# Editing an antibody Fv against a DUF3775 domain-containing protein

The site on this DUF3775 domain-containing protein from Hyphomicrobiales posed a mixed chemical problem. Aromatic side chains lay among glutamates and arginines on helices and adjoining loops, so a binder had to cover nonpolar surface while accommodating charges of both signs. All structures and binding changes described here were predicted computationally, and none was observed experimentally.

Target sequence: MLTLDPGKVCRIVARARALDTGRPENFPEDRARRELLEIIRTLNEREQVELVALCWVGRRTYAPEEWEEALSEARAAHSERTAEYLAGLPLLADCLEGGLARFGQGCSGFEDGNL

Starting Fv: VH: QVQLQESGPGLVKPSETLSLTCTVSGGSVTSSDYAFGWIRQPPGKGLEWIGSILNYIMTFYNPSLKSRVTISVDTSKNQFSLKMNSMTAADTAVYYCARIALYFYENGELQNSNSLDYWGQGTLVTVSS VL: QSALTQPPSVSGAPGQRVAISCTGSSANIGGGRYVHWYQQLPRTAPKLLIYGNSKRPSGVPDRFSGSQSGTSASLVITGLQPEDEADYFCQSTGRPRFNLVFGTGTKVTVL

Structure prediction before any mutation:
């Protein structure tokens, strides 16, 4: 069961949009990347592990019913560099939103002037 | 053109550590579209996956080898490496490095791939007392 | 690790059709797990032949085709040529889904 606060996920989604390198134009500022890394680094180990597993569900590496397996593997792979891994993932924002959607959640209700 | 080239010793004594390096040219070890992995093949036998490193950071290992394997990346030299402790005669094999395509596109949709699209030439490692 | 099962050998005359099976389980074939195929010519490194169950990389002749159904996959070579004599390996993923799993390998002999 996903326990990470959806508000935290959606804040990360907003920051990751600036770094999306799939087909859209890349956000040009190194500041956006640094800010994304810093917000992910404020998460504790459990939260970072959940974020990785959520990405893997969102990109369909794992099905939602395989959530516990995804968590176990993300925990086993976790290191001090997990935030850097996440910040470098292609289409991170889409993966996180997709993962939330597979748990019946989304970011449409989260508007923040800081974004 | 992406090319991968293994380097390292061809002879290792039992109980010692194997250290191999793969140099990547025509591509980057830091690409987020690819992982990089090590595969071995004992003489006359099949292929065995040893481990992979994703986005130069996150590692995955064959459970049967995990306790004695480390894969790492040197981004400044565009290389990735394998260390395997406690070598035995059973570890005699040709060792390959390879690039792993994480994705492919189908009808505009991103699909998980995990295919090995480029391989090194392989290097024979013999474990002999 | 569980290997995917392949026949040890198959043979055919030039021009004939051969098929190589690759048998796994729900843990490694199907359900978003794709099968890839590699050709290994004698004393050379493997080369990607088929990816994504059925897709051919640039430069691979259309006489090579792949398919997947249930927990099995198949590689078919039509119009068999002498240069097709090689070892063929299937490959998928296991648990976790970044872990690679190879087939046991099939030697194709051209008679």
């Amino acid at each position: 069961m996903l326990t990470l606060d959806p508000g935290k996920v959606c804040r990360i989604v907003a920051r990751a949009r600036a770094l999306d390198t799939g087909r859209p134009e890349n956000f040009p500022e190194d500041r956006a990347r640094r800010e994304l890394l810093e917000i992910i680094r404020t998460l504790n180990e459990r939260e970072q592990v959940e974020l990785v597993a959520l990405c893997w569900v969102g990109r369909r590496t794992y099905a939602p019913e395989e959530w516990e397996e995804a968590l176990s593997e993300a925990r086993a792979a976790h290191s001090e560099r997990t935030a850097e891994y996440l910040a470098g993932l292609p289409l991170l924002a889409d993966c996180l939103e997709g993962g939330l959607a597979r748990f019946g959640q989304g970011c449409s209700g989260f508007e923040d002037g800081n974004l | 053109q992406v090319q991968l080239q293994e380097s390292g010793p061809g002879l290792v004594k039992p109980s010692e550590t194997l250290s191999l390096t793969c140099t990547v040219s025509g591509g980057s070890v830091t690409s987020s579209d690819y992982a990089f992995g090590w595969i071995r093949q004992p003489p006359g036998k099949g292929l065995e996956w040893i481990g992979s490193i994703l986005n130069y950071i996150m590692t995955f290992y064959n459970p049967s080898l995990k306790s004695r394997v480390t894969i790492s990346v040197d981004t400044s030299k565009n290389q990735f490496s394998l260390k395997m402790n406690s070598m035995t005669a059973a570890d005699t094999a040709v060792y390959y490095c390879a690039r792993i395509a994480l994705y492919f596109y189908e009808n505009g949709e991103l699909q998980n791939s995990n295919s090995l699209d480029y391989w090194g030439q392989g290097t024979l490692v013999t474990v002999s007392s | 690790q569980s290997a995917l099962t392949q026949p040890p050998s198959v043979s055919g005359a030039p021009g004939q059709r051969v098929a190589i099976s690759c048998t796994g389980s729900s843990a490694n074939i199907g359900g978003g797990r794709y099968v890839h195929w590699y050709q290994q010519l004698p004393r050379t490194a493997p080369k990607l032949l088929i990816y994504g169950n059925s897709k051919r990389p640039s430069g691979v002749p259309d006489r090579f085709s792949g398919s997947q159904s249930g927990t099995s996959a198949s590689l078919v070579i039509t119009g068999l040529q002498p240069e097709d004599e090689a070892d063929y390996f299937c490959q998928s993923t296991g648990r976790p889904r970044f872990n690679l799993v190879f087939g046991t390998g099939t030697k194709v002999t051209v008679l």

The prefixes H: and L: mark the binder's heavy and light chains, and target residues carry no prefix. Numbering is sequential along each chain. Each step made an edit to the best design so far and was compared with that design.

## 1. H:Q111->E

H:Q111->E, in CDR-H3, was expected to help binding and was carried forward. Neither the glutamine nor the glutamate made steady contact with the target. The edit added a negative charge with little change in size, but no direct interaction explained the gain.

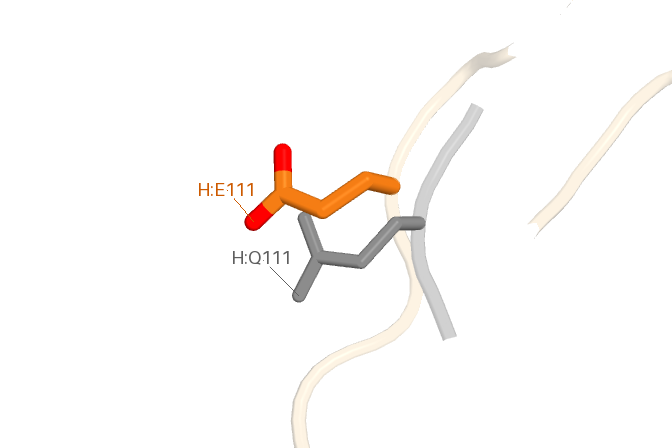
H:Q111->E is shown with the old side chain in gray and the new one in orange; target residues, blue in these close-ups, are too distant to appear here. Only one of the repeated predictions is pictured each time, with dashes for its possible hydrogen bonds; the description keeps to bonds found in a majority of the models.

## 2. L:P96->G

With L:P96->G in CDR-L3, predicted binding was stronger, and the glycine was kept. The proline had packed against E73, whereas glycine only grazed Y62 and E73. Since direct contact decreased, the benefit may have come from removing the rigid ring and letting the loop settle more comfortably against the target.

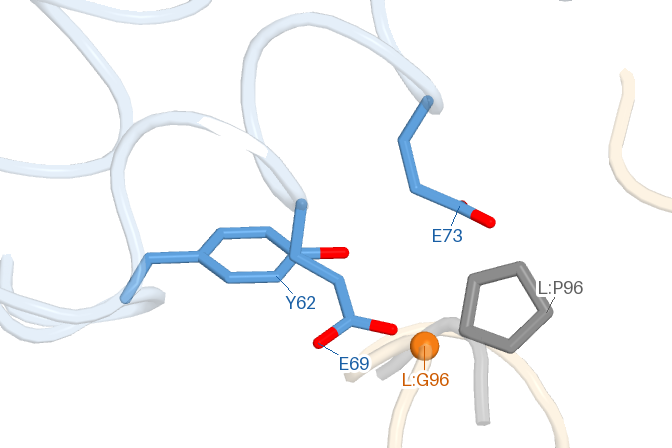
L:P96->G is shown with target residues Y62, E69 and E73.

## 3. H:N107->G

H:N107->G left predicted binding essentially unchanged and was not adopted. This CDR-H3 position had no lasting contact with the target before or after the edit, so the asparagine side chain appeared to contribute little.

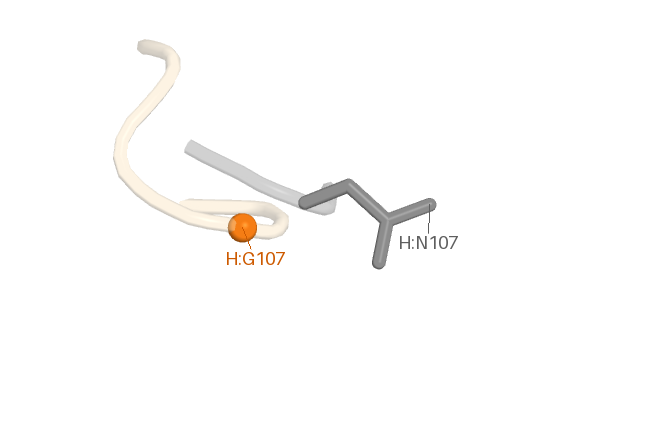
H:N107->G is shown, with no target residue near enough to draw.

## 4. L:F98->L

The calculation strongly disfavored L:F98->L in CDR-L3, and phenylalanine stayed. It had packed against W56 and T61. Leucine touched both and also reached Y62, but H:N112 lost its packing on T61 and L:R97 its packing on Y62. A flat aromatic ring probably fitted beside the tryptophan, and supported neighboring contacts, better than a branched aliphatic group.

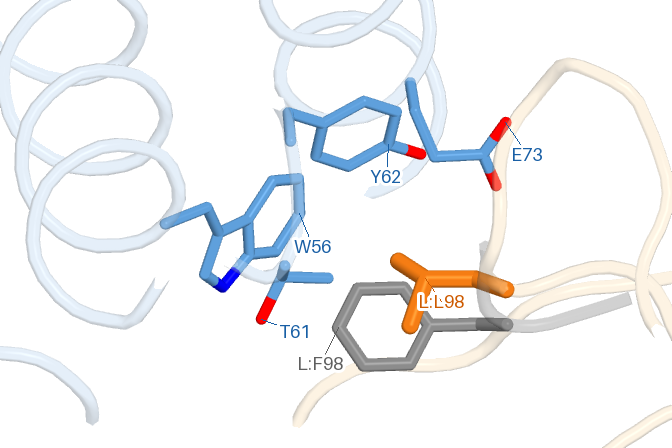
L:F98->L is shown with target residues W56, T61, Y62 and E73.

## 5. L:P57->A

Predicted binding was about the same after L:P57->A, so the proline was retained. Neither residue at this CDR-L2 position engaged the target steadily, consistent with a proline that mattered little to the interface.

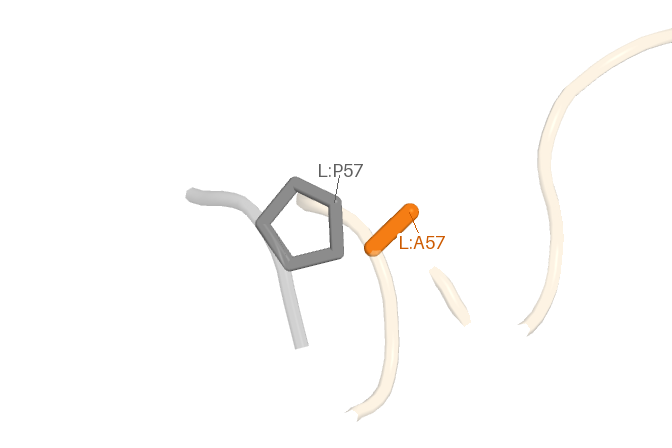
L:P57->A is shown without target residues, none being close enough.

## 6. H:S32->F

H:S32->F, in CDR-H1, was neither favored nor disfavored by the calculation and was set aside. Serine had rested against P90, and the larger phenylalanine lay against G88 instead. Elsewhere, H:M58 gained packing on V52, and H:N112 gained a hydrogen bond to the backbone of R59. The position evidently had room for a ring, but the rearranged contacts brought no net advantage.

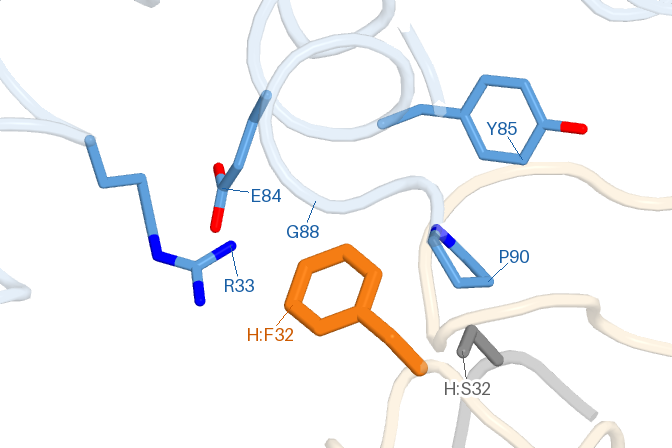
H:S32->F is shown with target residues R33, E84, Y85, G88 and P90.

## 7. H:F60->Y

H:F60->Y made the design much less likely to bind, by the model, and was rejected. The CDR-H2 phenylalanine had packed against W56, E73 and A77. With tyrosine, the complex could not be placed confidently, so no new contacts could be assigned. The added hydroxyl may have been hard to accommodate in a closely packed spot.

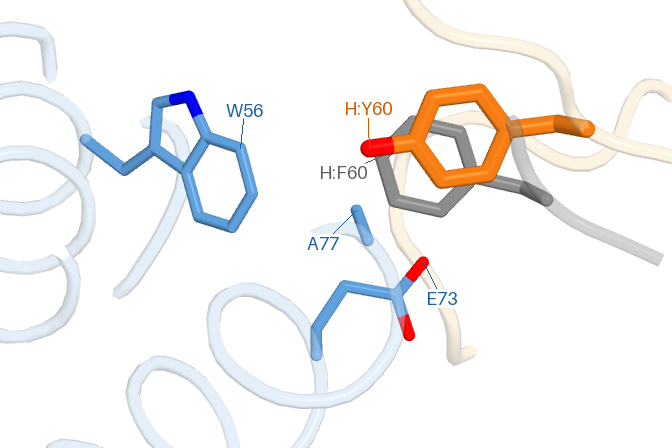
H:F60->Y is shown with target residues W56, E73 and A77.

## 8. L:N99->R

Predicted binding was greatly improved by L:N99->R in CDR-L3, and this variant became the best design so far. Asparagine had only brushed E73, while arginine packed against it and formed a salt bridge. The longer, positively charged side chain plausibly supplied both the reach and the charge that this helical glutamate called for. The gain came despite the loss of a salt bridge between H:E109 and R60.

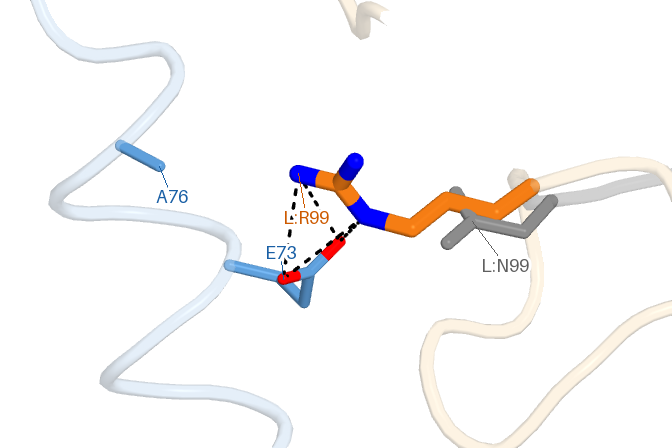
L:N99->R is shown with target residues E73 and A76.

## 9. L:F98->L

L:F98->L, now made alongside L:R99, again gave much weaker predicted binding and was discarded. As before, leucine kept the contacts with W56 and T61 and added Y62. L:R95 gained a salt bridge with E69, while H:Y56 lost its hydrogen bond to E84. The surrounding changes differed from those in step 4, which pointed to loss of the ring itself as the likely common cause.

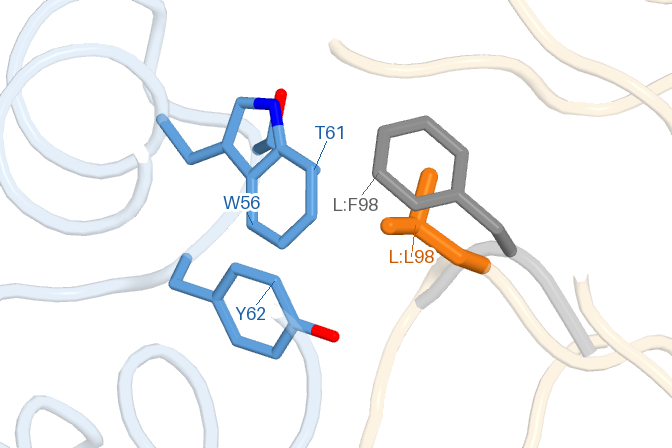
L:F98->L is shown with target residues W56, T61 and Y62.

## 10. L:R97->S

L:R97->S was expected to hurt binding severely and was not kept. This CDR-L3 arginine had packed against T61 and Y62, hydrogen-bonded to the backbone of T61, made a main-chain hydrogen bond with Y62 and formed a salt bridge with E66. Serine retained only the packing on T61, presumably because it was too short and lacked the charge.

Heavy-chain contacts also changed. Packing of H:S32 on P90 and H:L54 on Y85 disappeared, as did the hydrogen bond from H:Y103 to R59. New packing on T82, E73 and R59 did not compensate.

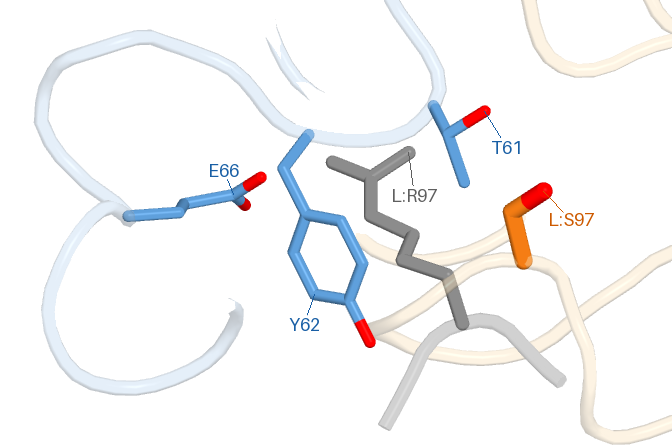
L:R97->S is shown with target residues T61, Y62 and E66.

## 11. L:R95->N

L:R95->N, also in CDR-L3, reduced predicted binding, so arginine remained. It had packed against E69, which the shorter asparagine scarcely reached. L:G96 gained a main-chain hydrogen bond to E69 and H:Y103 gained packing on R59, but these did not offset the change. A long, positive side chain probably suited this acidic surface even without a steady salt bridge.

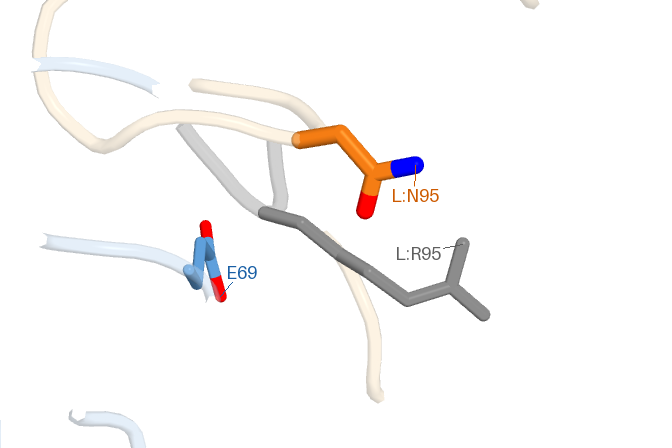
L:R95->N is shown with target residue E69.

## 12. L:R97->K

With L:R97->K, predicted binding was effectively unchanged, and the edit was not taken forward. Lysine reproduced the arginine's packing and hydrogen bonds at T61 and Y62, as well as its salt bridge with E66, although H:N112 lost a hydrogen bond to T61. Together with step 10, this suggested that the position needed length and positive charge, which either basic residue could supply.

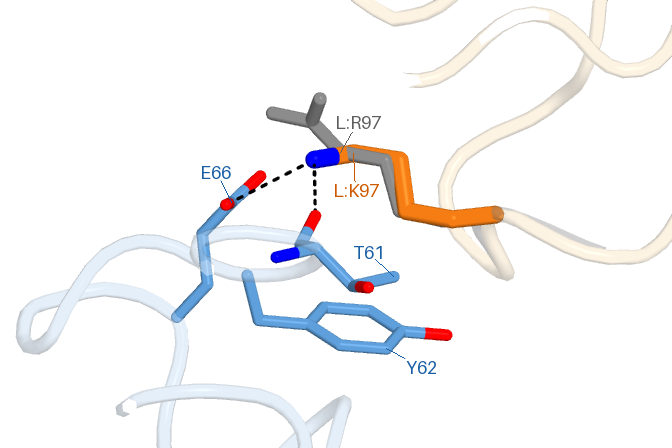
L:R97->K is shown with target residues T61, Y62 and E66.

## 13. H:I57->F

H:I57->F, in CDR-H2, was strongly disfavored by the calculation and was dropped. Isoleucine had packed against R81, E84 and Y85. Phenylalanine touched S79, R81 and Y85 instead, and the binding pose shifted. H:F60 lost W56, H:L54 lost Y85 and H:S32 lost P90, while H:F60 picked up E73 and H:Y103 packed on R59 and P90. The ring was probably too bulky to fit without displacing the binder.

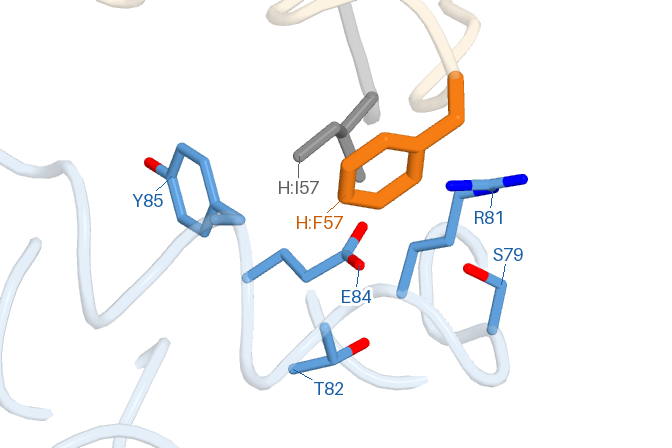
H:I57->F is shown with target residues S79, R81, T82, E84 and Y85.

## 14. H:I57->V

Predicted binding was far weaker with H:I57->V, and isoleucine was again retained. Valine, shorter by a methylene group, still met R81 and Y85 but no longer packed on E84. H:L54 lost its contact with Y85 and H:Y56 its hydrogen bond to E84. Packing of H:Y103 on R59 and a restored salt bridge from H:E109 to R60 did not make up the difference. With both a larger and a smaller residue disfavored, this position appeared to demand a close fit.

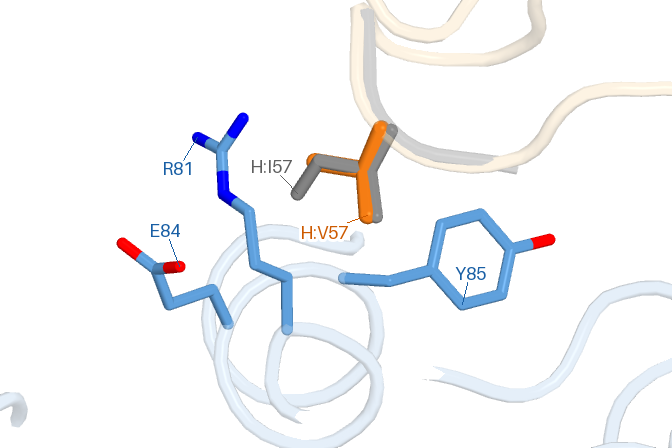
H:I57->V is shown with target residues R81, E84 and Y85.

## 15. L:G96->R

After L:G96->R, the design was about as likely to bind as before, by the model, and glycine stayed. Glycine had lightly touched Y62, E69 and E73, whereas arginine hydrogen-bonded to S72 and packed on E73. H:F60 and L:R97 also gained contacts with E73, but L:R99 lost its packing there. H:Y56 lost its hydrogen bond to E84, and H:N112 exchanged its hydrogen bond to T61 for one to that residue's backbone. The gains and losses seemed to cancel.

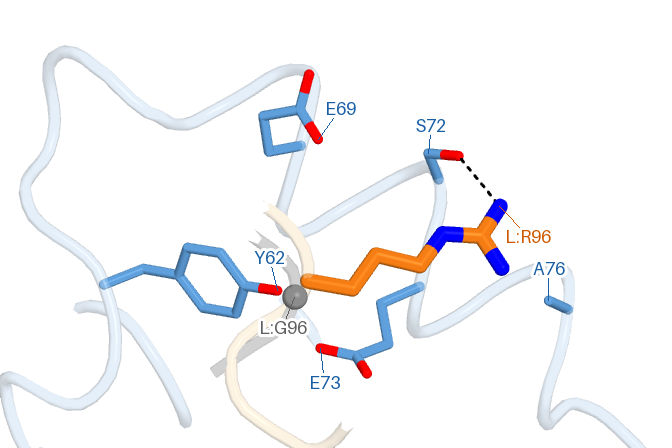
L:G96->R is shown with target residues Y62, E69, S72, E73 and A76.

## 16. L:G96->S

L:G96->S was expected to hurt binding and was not adopted. Serine replaced glycine's light contacts with a hydrogen bond to E73, and H:F60 gained packing on that glutamate, but L:R99 again lost its own. A side chain here may have interfered with L:R99, at a cost that arginine could repay through its reach and charge but serine could not.

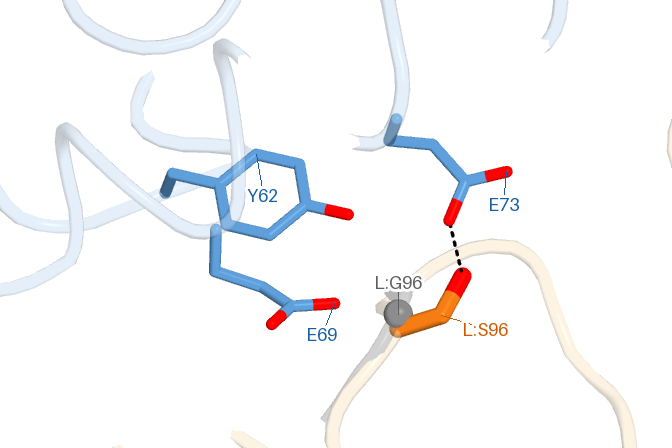
L:G96->S is shown with target residues Y62, E69 and E73.

## 17. H:F60->Y

H:F60->Y, repeated in the design carrying L:R99, sharply reduced predicted binding and was rejected. Phenylalanine had packed against W56 and A77. This time tyrosine could be placed: it hydrogen-bonded to the backbone of E73 and packed on E73 and A77, but lost W56. H:N112 also lost a hydrogen bond to T61, while H:Y103 gained packing on R59. Accommodating the hydroxyl apparently drew the ring away from a more valuable aromatic contact.

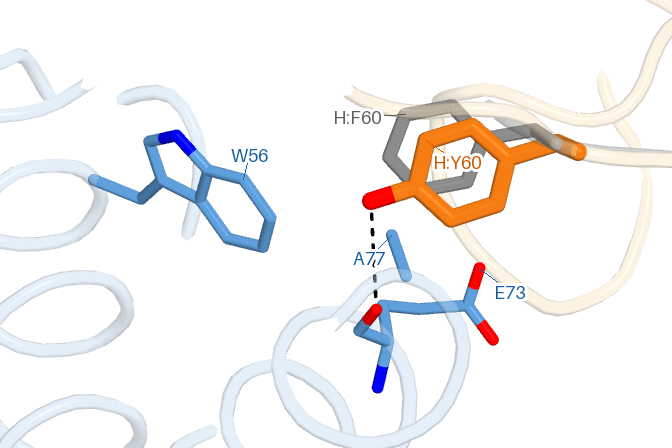
H:F60->Y is shown with target residues W56, E73 and A77.

## The final design and what the target wants

The best design overall was that of step 8, carrying H:Q111->E, L:P96->G and L:N99->R. Its predicted binding was much stronger than that of the starting Fv, and its interface was modelled with confidence.

Final Fv: VH: QVQLQESGPGLVKPSETLSLTCTVSGGSVTSSDYAFGWIRQPPGKGLEWIGSILNYIMTFYNPSLKSRVTISVDTSKNQFSLKMNSMTAADTAVYYCARIALYFYENGELENSNSLDYWGQGTLVTVSS VL: QSALTQPPSVSGAPGQRVAISCTGSSANIGGGRYVHWYQQLPRTAPKLLIYGNSKRPSGVPDRFSGSQSGTSASLVITGLQPEDEADYFCQSTGRGRFRLVFGTGTKVTVL

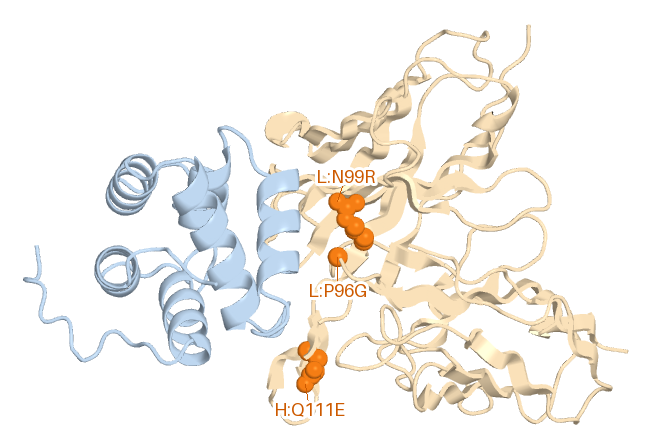
The whole final complex is shown with the target in pale blue, the binder in pale orange and the side chains that differ from the start as orange spheres.

The predictions favored long, positively charged CDR-L3 side chains facing the target's glutamates: arginine at L:99 for E73, arginine at L:95 for E69, and arginine or lysine at L:97 for E66 and the adjacent T61 and Y62. Short, neutral residues fared worse at each position. Glycine at L:96 was preferred to proline or serine and was matched by arginine. Glutamate at H:111 was also favored, although it had no steady contact.

The packing positions were selective about shape. The predictions favored phenylalanine at both L:98 and H:60, against W56, and isoleucine at H:57, against R81, E84 and Y85. Other parts of the interface went untested, including H:L54, H:N55, H:Y56 and H:M58 along the same helical face, H:Y103 and H:N112 at R59 to T61, and L:R33 at E66.

By the model, the changes to avoid were shortening and neutralizing the basic residues, replacing the L:98 ring with leucine, adding a hydroxyl at H:60 and resizing H:57, even when such edits brought new contacts or hydrogen bonds.